# Substitutions in a minibinder against a PadR family regulator

The target is a PadR family transcriptional regulator from Methanonatronarchaeia.

Target sequence: MNKKDLFNNLTRFFTLNLLEKEPMHGYKVMDRLEEILGKKPSPGQIYPLLRDMEEKGLIEISCVEGERKKKVYSLTDKGHKTNIELIKQFNDAVSRILEVQVDECSHCETMVFEGGLKEEVDDESLSFCCEYCYSHFLEEEV

Starting binder: NDYFEELKEEALKLLEEGNLREAGKVLLQMDKIVKKNEDRKDFFEYFDTAKKVFLAKIRKLFQ

Predicted structure:
């Protein structure tokens, strides 16, 4: 996945998150996304994403205000459910990445960040800071 | 709960200091609480904190 695809995927995800809080005009979505991503999506980037999300039934357009037509985007019920599911997946992914980097040694209380061992013992995946701790753990289980 | 809010504030402070490694340790403690209690408020607060840590690591890719 290249940087453009990553940016578009994150933009779509964070747009769902933003619209969970309140309906928004396209220009407000762009401003809020800049606060999140550190870079403002252009109209040529954001409006195709919004159209795709509408076509998939995730958002809907409502409210035309005054003489200037202003599209207000809001989540549908499907959009709310999708947003919650994606947040759950995000939270789980972050936690899994952190668990690989930060585990507790099953023999001692030392946190294992990198360079440790993961071994299966009795159908459980246990972490060890080194082979010495793993060997001693196995000896104590006897 | 008050302990979860203290963890959140600690993670955000560590993030502001650029200490992503220690912020990640605090996030793991928060995740255990969220999964144990299944609290909707804590679920979203975890997300907001984890999002900031994630973006701190990748925001450079978009600038």
């Amino acid at each position: 996945m290249n940087k453009k695809d990553l940016f578009n995927n994150l933009t779509r995800f964070f747009t769902l998150n933003l619209l969970e809080k309140e309906p928004m005009h396209g220009y407000k979505v762009m401003d809020r996304l800049e606060e999140i991503l550190g870079k403002k999506p252009s109209p040529g980037q954001i409006y195709p994403l919004l159209r795709d999300m509408e076509e998939k039934g995730l958002i809907e357009i409502s409210c035309v205000e005054g003489e200037r037509k202003k599209k207000v985007y809001s989540l549908t019920d499907k959009g709310h459910k999708t947003n919650i599911e994606l947040i759950k997946q995000f939270n789980d992914a972050v936690s899994r990445i952190l668990e690989v980097q930060v585990d507790e040694c099953s023999h001692c209380e030392t946190m294992v960040f990198e360079g440790g061992l993961k071994e299966e013992v009795d159908d459980e995946s246990l972490s060890f800071c080194c082979e010495y701790c793993y060997s001693h753990f196995l000896e104590e289980e006897v | 709960n008050d302990y979860f809010e203290e963890l959140k504030e600690e993670a955000l402070k560590l993030l502001e200091e650029g200490n992503l490694r220690e912020a990640g340790k605090v996030l793991l403690q928060m995740d255990k609480i969220v999964k144990k209690n299944e609290d909707r408020k804590d679920f979203f607060e975890y997300f907001d904190t984890a999002k900031k840590v994630f973006l701190a690591k990748i925001r450079k890719l978009f600038q």

All structures and binding effects here are computational predictions, and none rests on an experimental measurement.

## Step 1: K51P, F54Y and Q63R

Under K51P, F54Y and Q63R, predicted binding to the target is far worse. In the binder's third helix, K51 originally lies against target F14, and F54 against target L10 and F90; terminal Q63 has no stable contact. The variant cannot be placed reliably. Proline may disrupt the helix, but the three effects are not separated. The starting design remains the template, meaning the best design so far.

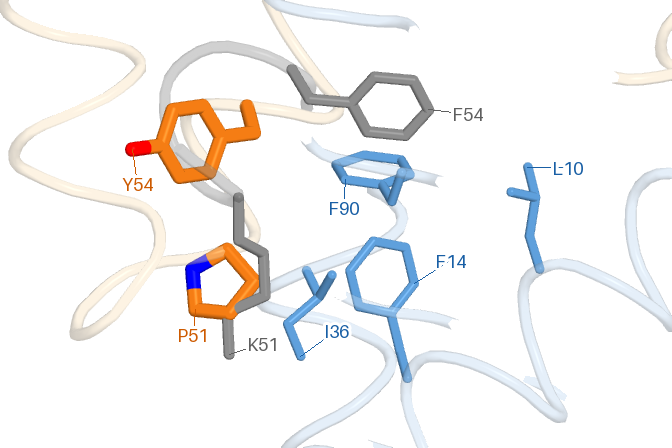
F54Y and K51P near target L10, F14, I36 and F90, with old side chains gray, new ones orange and target residues blue. Throughout, dashed lines are the polar contacts of just the one model drawn; some don't hold up in repeat predictions, and the text doesn't count them.

## Step 2: K51M

Against the template, K51M alone likely loses on binding by a wide margin, leaving no dependable model of the complex. Methionine could in principle pack on target F14 as lysine does, so the contacts do not explain the loss. Polar character may matter here.

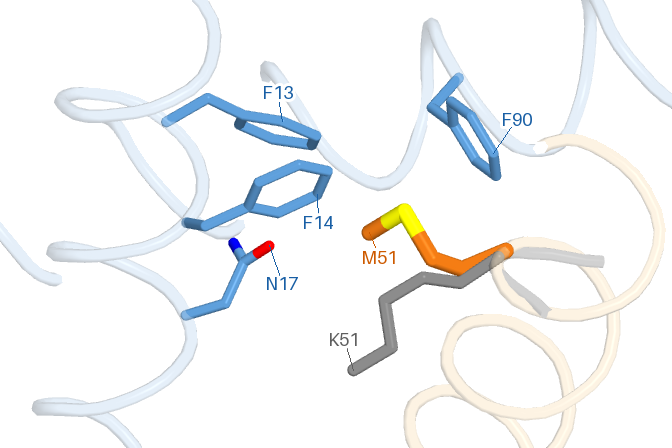
K51M near target F13, F14, N17 and F90.

## Step 3: F54K

With F54K, the binder's predicted hold on the target loosens greatly, and its placement becomes uncertain. An aromatic ring against target L10 and F90 gives way to a charged chain, probably costly to bury among hydrophobic residues.

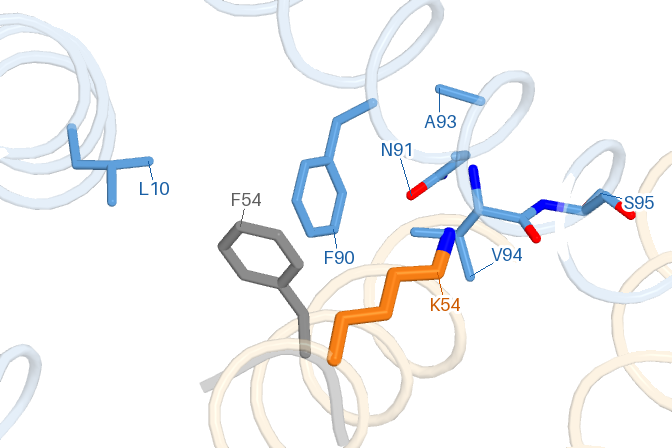
F54K overlaid on the earlier pose, near target L10, F90 and V94.

## Step 4: K32R

Against the target, the K32R form is predicted to perform better than the template, and replaces it. Neither side chain at this second-helix position touches the target consistently. Elsewhere, binder R59 gains a hydrogen bond to the backbone of target E35, so the benefit may be indirect.

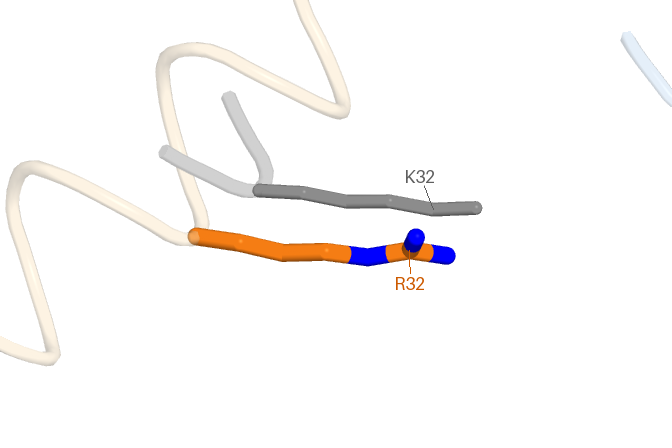
K32R, with no target residue close enough to draw.

## Step 5: F62S

With F62S in place, the modelled binder appears to underperform the template. Near the end of the third helix, F62 rests on target L6, whereas serine makes no lasting contact. Binder A50 also loses target V94, and binder F54 loses target L10, suggesting that a bulky residue here helps seat the helix.

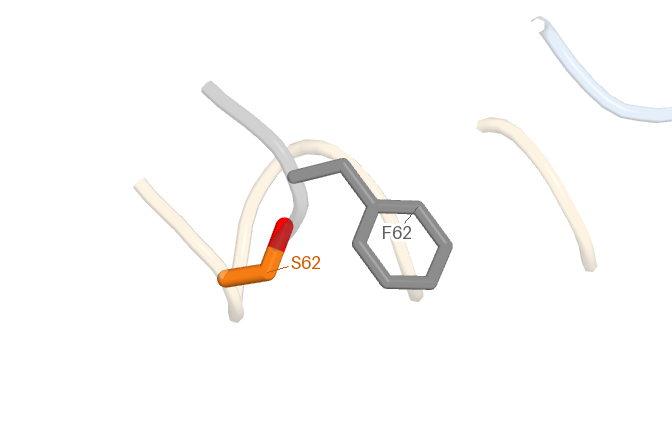
F62S, with the old binder overlaid on the new pose and no target residue close enough to draw.

## Step 6: F43M

F43M, applied to this binder, yields a tighter predicted binder of the target and is carried forward. Methionine keeps the ring's contacts with target I87 and K88 and reaches target I84, while its backbone hydrogen-bonds to target N91. Binder R40 also settles against I84. A flexible hydrophobic chain may let this early part of the third helix fit more closely.

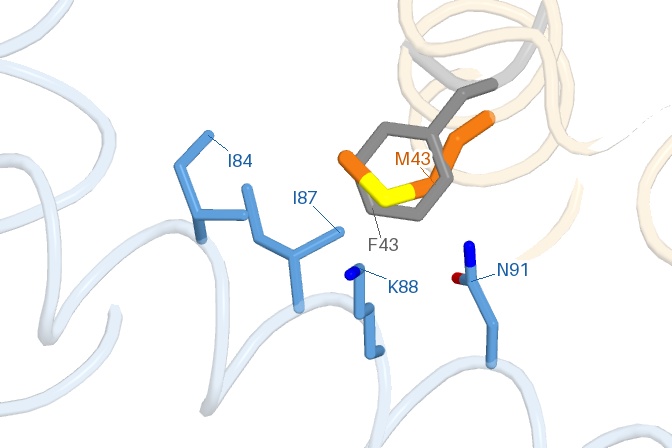
F43M near target I84, I87, K88 and N91.

## Step 7: L27R, R40L and L55I

Under L27R, R40L and L55I, predicted binding is far worse, with no reliable pose. In the template, L27 of the second helix meets target L98, R40 meets target I84, and L55 meets target F14 and I36. A charge against L98 could be costly, as could isoleucine's branching close to the helical backbone, but no substitution can be singled out.

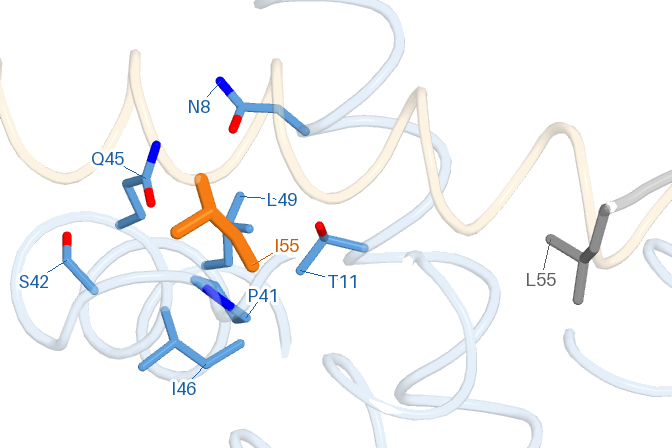
L55I overlaid on the earlier pose, near target T11, I46 and L49.

## Step 8: L12E, R40M and V53W

Against the template, the combination of L12E, R40M and V53W likely wins on binding, and all three are retained. Binder position 12, in the first helix, has no regular target contact before or after. M40 keeps arginine's packing on target I84 without putting a positive charge beside target K88. W53 reaches target V94 and L98, where valine made no stable contact.

Less repulsion and more hydrophobic burial are plausible reasons, although neither is isolated. The gain comes despite lost contacts between binder L28, M43 and R59 and target S95, I84 and E35, respectively.

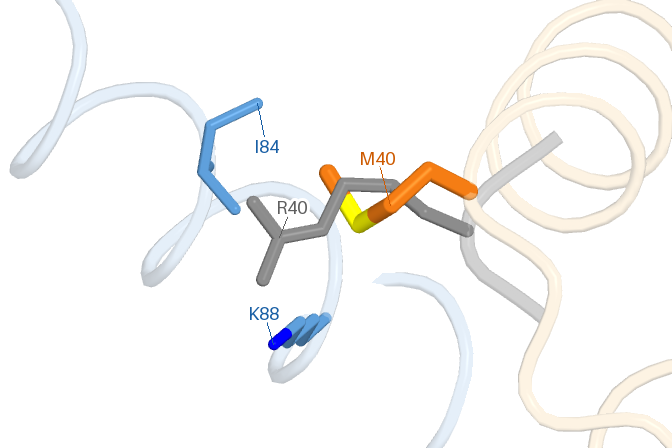
R40M near target I84 and K88.

## Step 9: G24A

With G24A, the predicted hold on the target loosens sharply, and no convincing pose remains. G24, in the binder's second helix, only grazes target L98. There may be no room for even a methyl group.

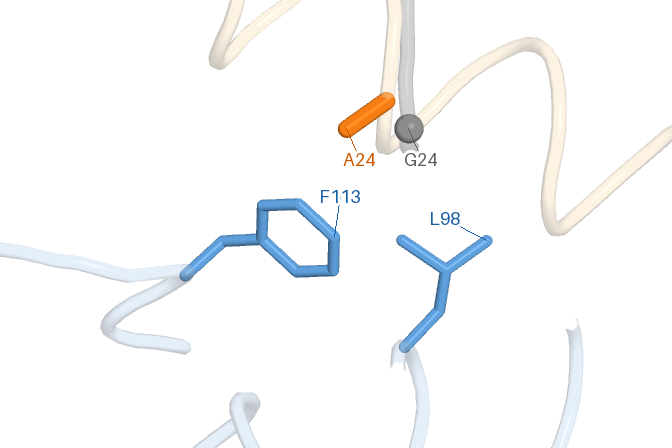
G24A overlaid on the earlier pose, near target L98 and F113.

## Step 10: E6R

Against the target, the E6R form is expected to perform on a par with the template, which stays. Neither residue at this first-helix position engages the target, consistent with the charge reversal mattering little.

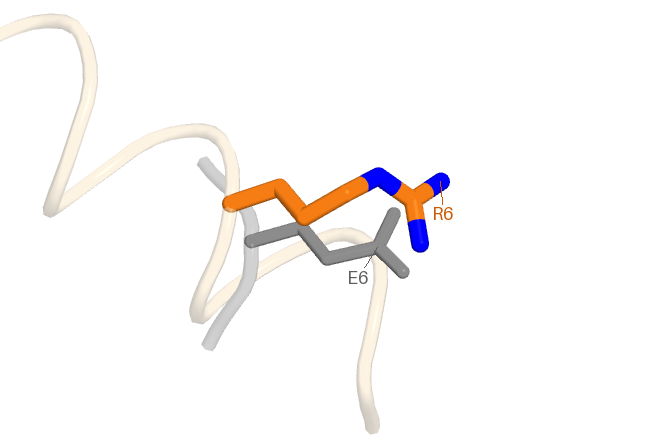
E6R, with no target residue close enough to draw.

## Step 11: R21W, D31N and F47L

With R21W, D31N and F47L in place, the modelled binder appears to fall far short of the template and has no trustworthy pose. Beforehand, R21 lies on target F113, D31 hydrogen-bonds to target S95 near the like-charged E99, and F47 nestles among target F13, N17, I87 and F90. Shrinking that well-surrounded ring is a plausible cause, but the other substitutions may contribute.

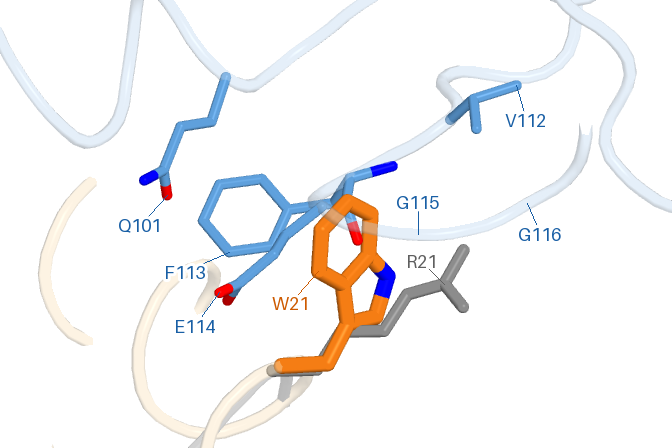
R21W overlaid on the earlier pose, near target V112, F113 and E114.

## Step 12: R59Q

R59Q yields a far looser predicted binder, whose position on the target is unresolved. Binder R59, late in the third helix, has no persistent contact in this template, so the loss lacks a direct explanation. Its hydrogen bonds to the backbone of target I36 and E35 in earlier designs hint at a role for arginine's reach or charge.

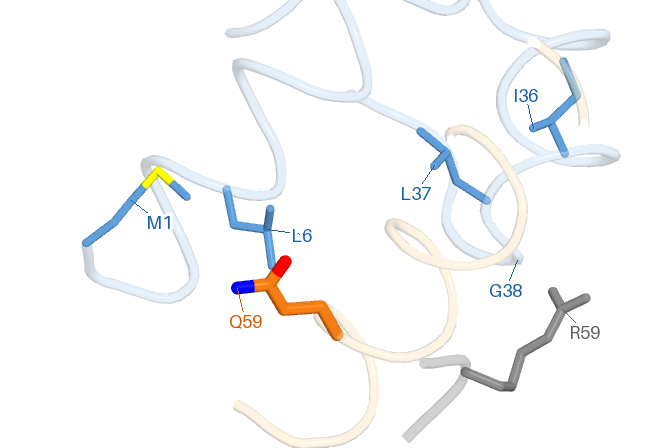
R59Q overlaid on the earlier pose, near target I36, L37 and G38.

## Step 13: K57R

Under K57R, predicted binding is essentially unaffected, and the template stays. Lysine at this third-helix position has no stable partner, while arginine forms a hydrogen bond to target Q101 and a salt bridge with target E114. These may only repay the cost of shedding water and immobilizing a long side chain.

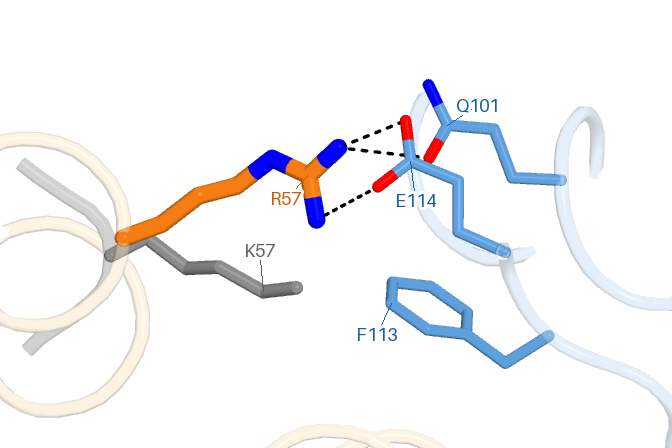
K57R near target Q101, F113 and E114.

## Step 14: F62W

Against the template, F62W likely ties on binding and is not adopted. Phenylalanine here touches target L6, F7 and L10, whereas tryptophan keeps only L6. Together with F62S, this suggests that a large hydrophobic residue matters more than its exact shape.

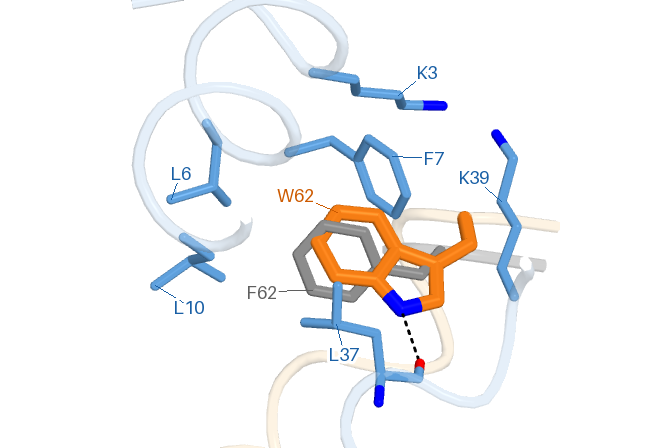
F62W near target L6, F7 and L10.

## Step 15: A50K

With A50K, the predicted hold on the target loosens greatly. Alanine, midway along the third helix, sits against target V94. Lysine keeps that contact, packs on target N91, and hydrogen-bonds to the N91 backbone and target S95. Binder L28 and M43 gain contacts with target M111 and I84, but binder Y46 loses its packing on N91. Crowding and a partly buried charge probably outweigh the additions.

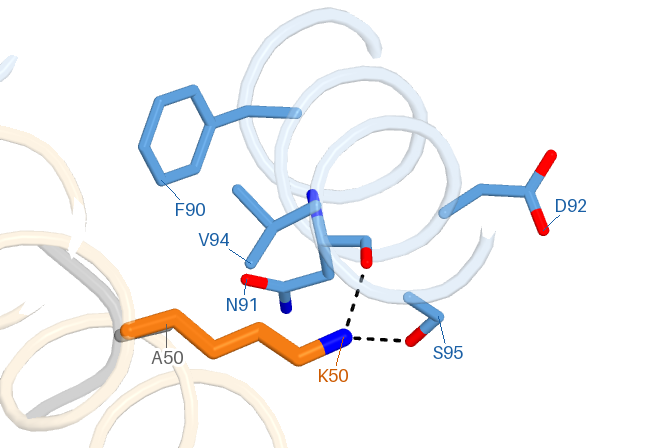
A50K near target N91, V94 and S95.

## Step 16: K51M, W53E and R59I

Against the target, the form with K51M, W53E and R59I is predicted to perform far worse than the template, with no credible pose. It replaces the lysine on target F14, exchanges the ring on target V94 and L98 for an acid, and removes binder R59. K51M and a different replacement of R59 were each damaging alone, so the cost of W53E itself is unknown.

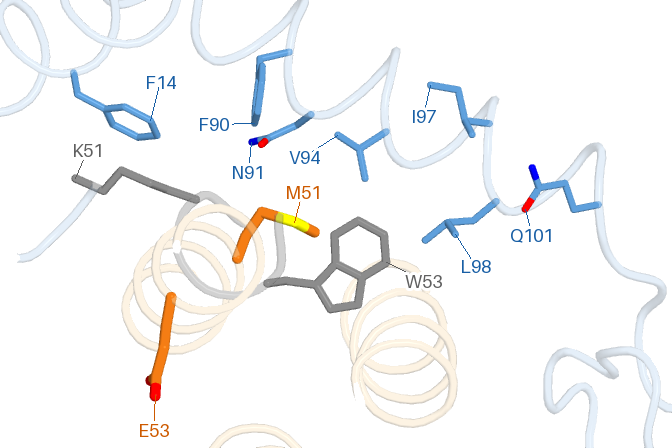
K51M and W53E near target F14, F90, V94 and L98.

## Step 17: R21Q, K51Q and F54Y

With R21Q, K51Q and F54Y in place, the modelled binder appears to match the template, which is kept. Binder position 21 trades target F113 for packing and a hydrogen bond with target E114. Q51 keeps target F14 and adds F90, while Y54 keeps F90 but loses L10. Binder W53 gains target I97.

Glutamine's tolerance suggests that position 51 needs polarity more than charge. Tyrosine's makes F54Y a less likely culprit in step 1, although the surrounding sequence differs.

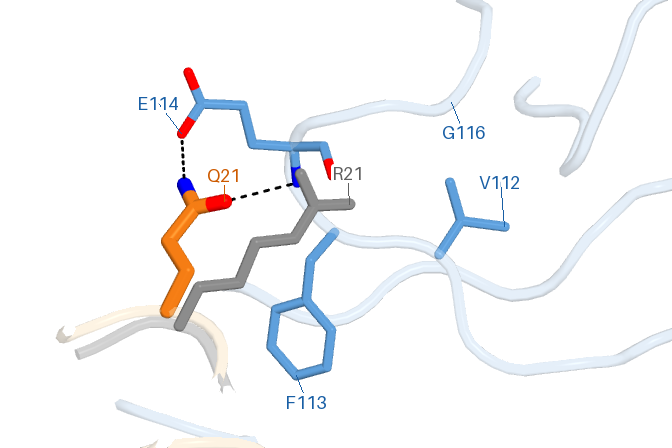
R21Q near target V112, F113, E114 and G116.

## The resulting design

The best design comes from step 8 and carries L12E, K32R, R40M, F43M and V53W. It is predicted to bind far better than the starting design, with a confidently modelled interface.

Final binder: NDYFEELKEEAEKLLEEGNLREAGKVLLQMDRIVKKNEDMKDMFEYFDTAKKWFLAKIRKLFQ

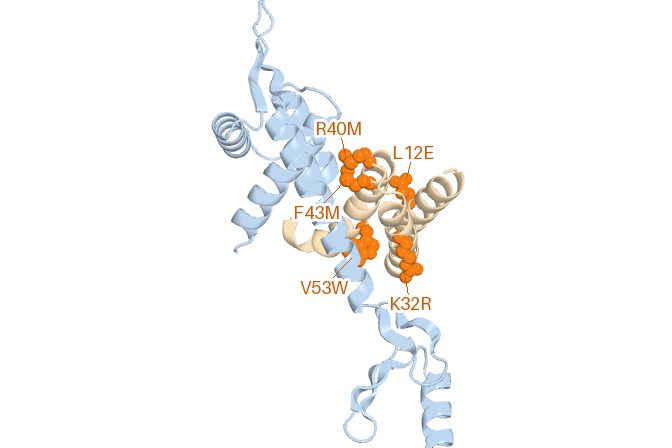
The final complex, with the target pale blue, the binder pale orange and side chains that differ from the start as orange spheres.

## What this target wants from a binder

The predictions favor a largely hydrophobic face along the binder's third helix. M40, M43 and F44 cover the target's I84–K88 stretch, F47 and an aromatic residue at 54 meet target F90, and L55 meets target F14 and I36. W53 covers target V94 and L98, and a large ring at 62 covers target L6. From the second helix, L27 and L28 also pack on target L98, and R21 and K25 on target F113. Binder D31 and Y46 hydrogen-bond to target S95.

The models also favor glycine at binder position 24, alanine at 50, a long polar residue at 51, and arginine at 32 and 59, though those arginines lack stable target contacts. They disfavor added bulk at 24, lysine at 50 or 54, methionine at 51 and serine at 62. Extra polar contacts, as at 57, do not by themselves improve predicted binding.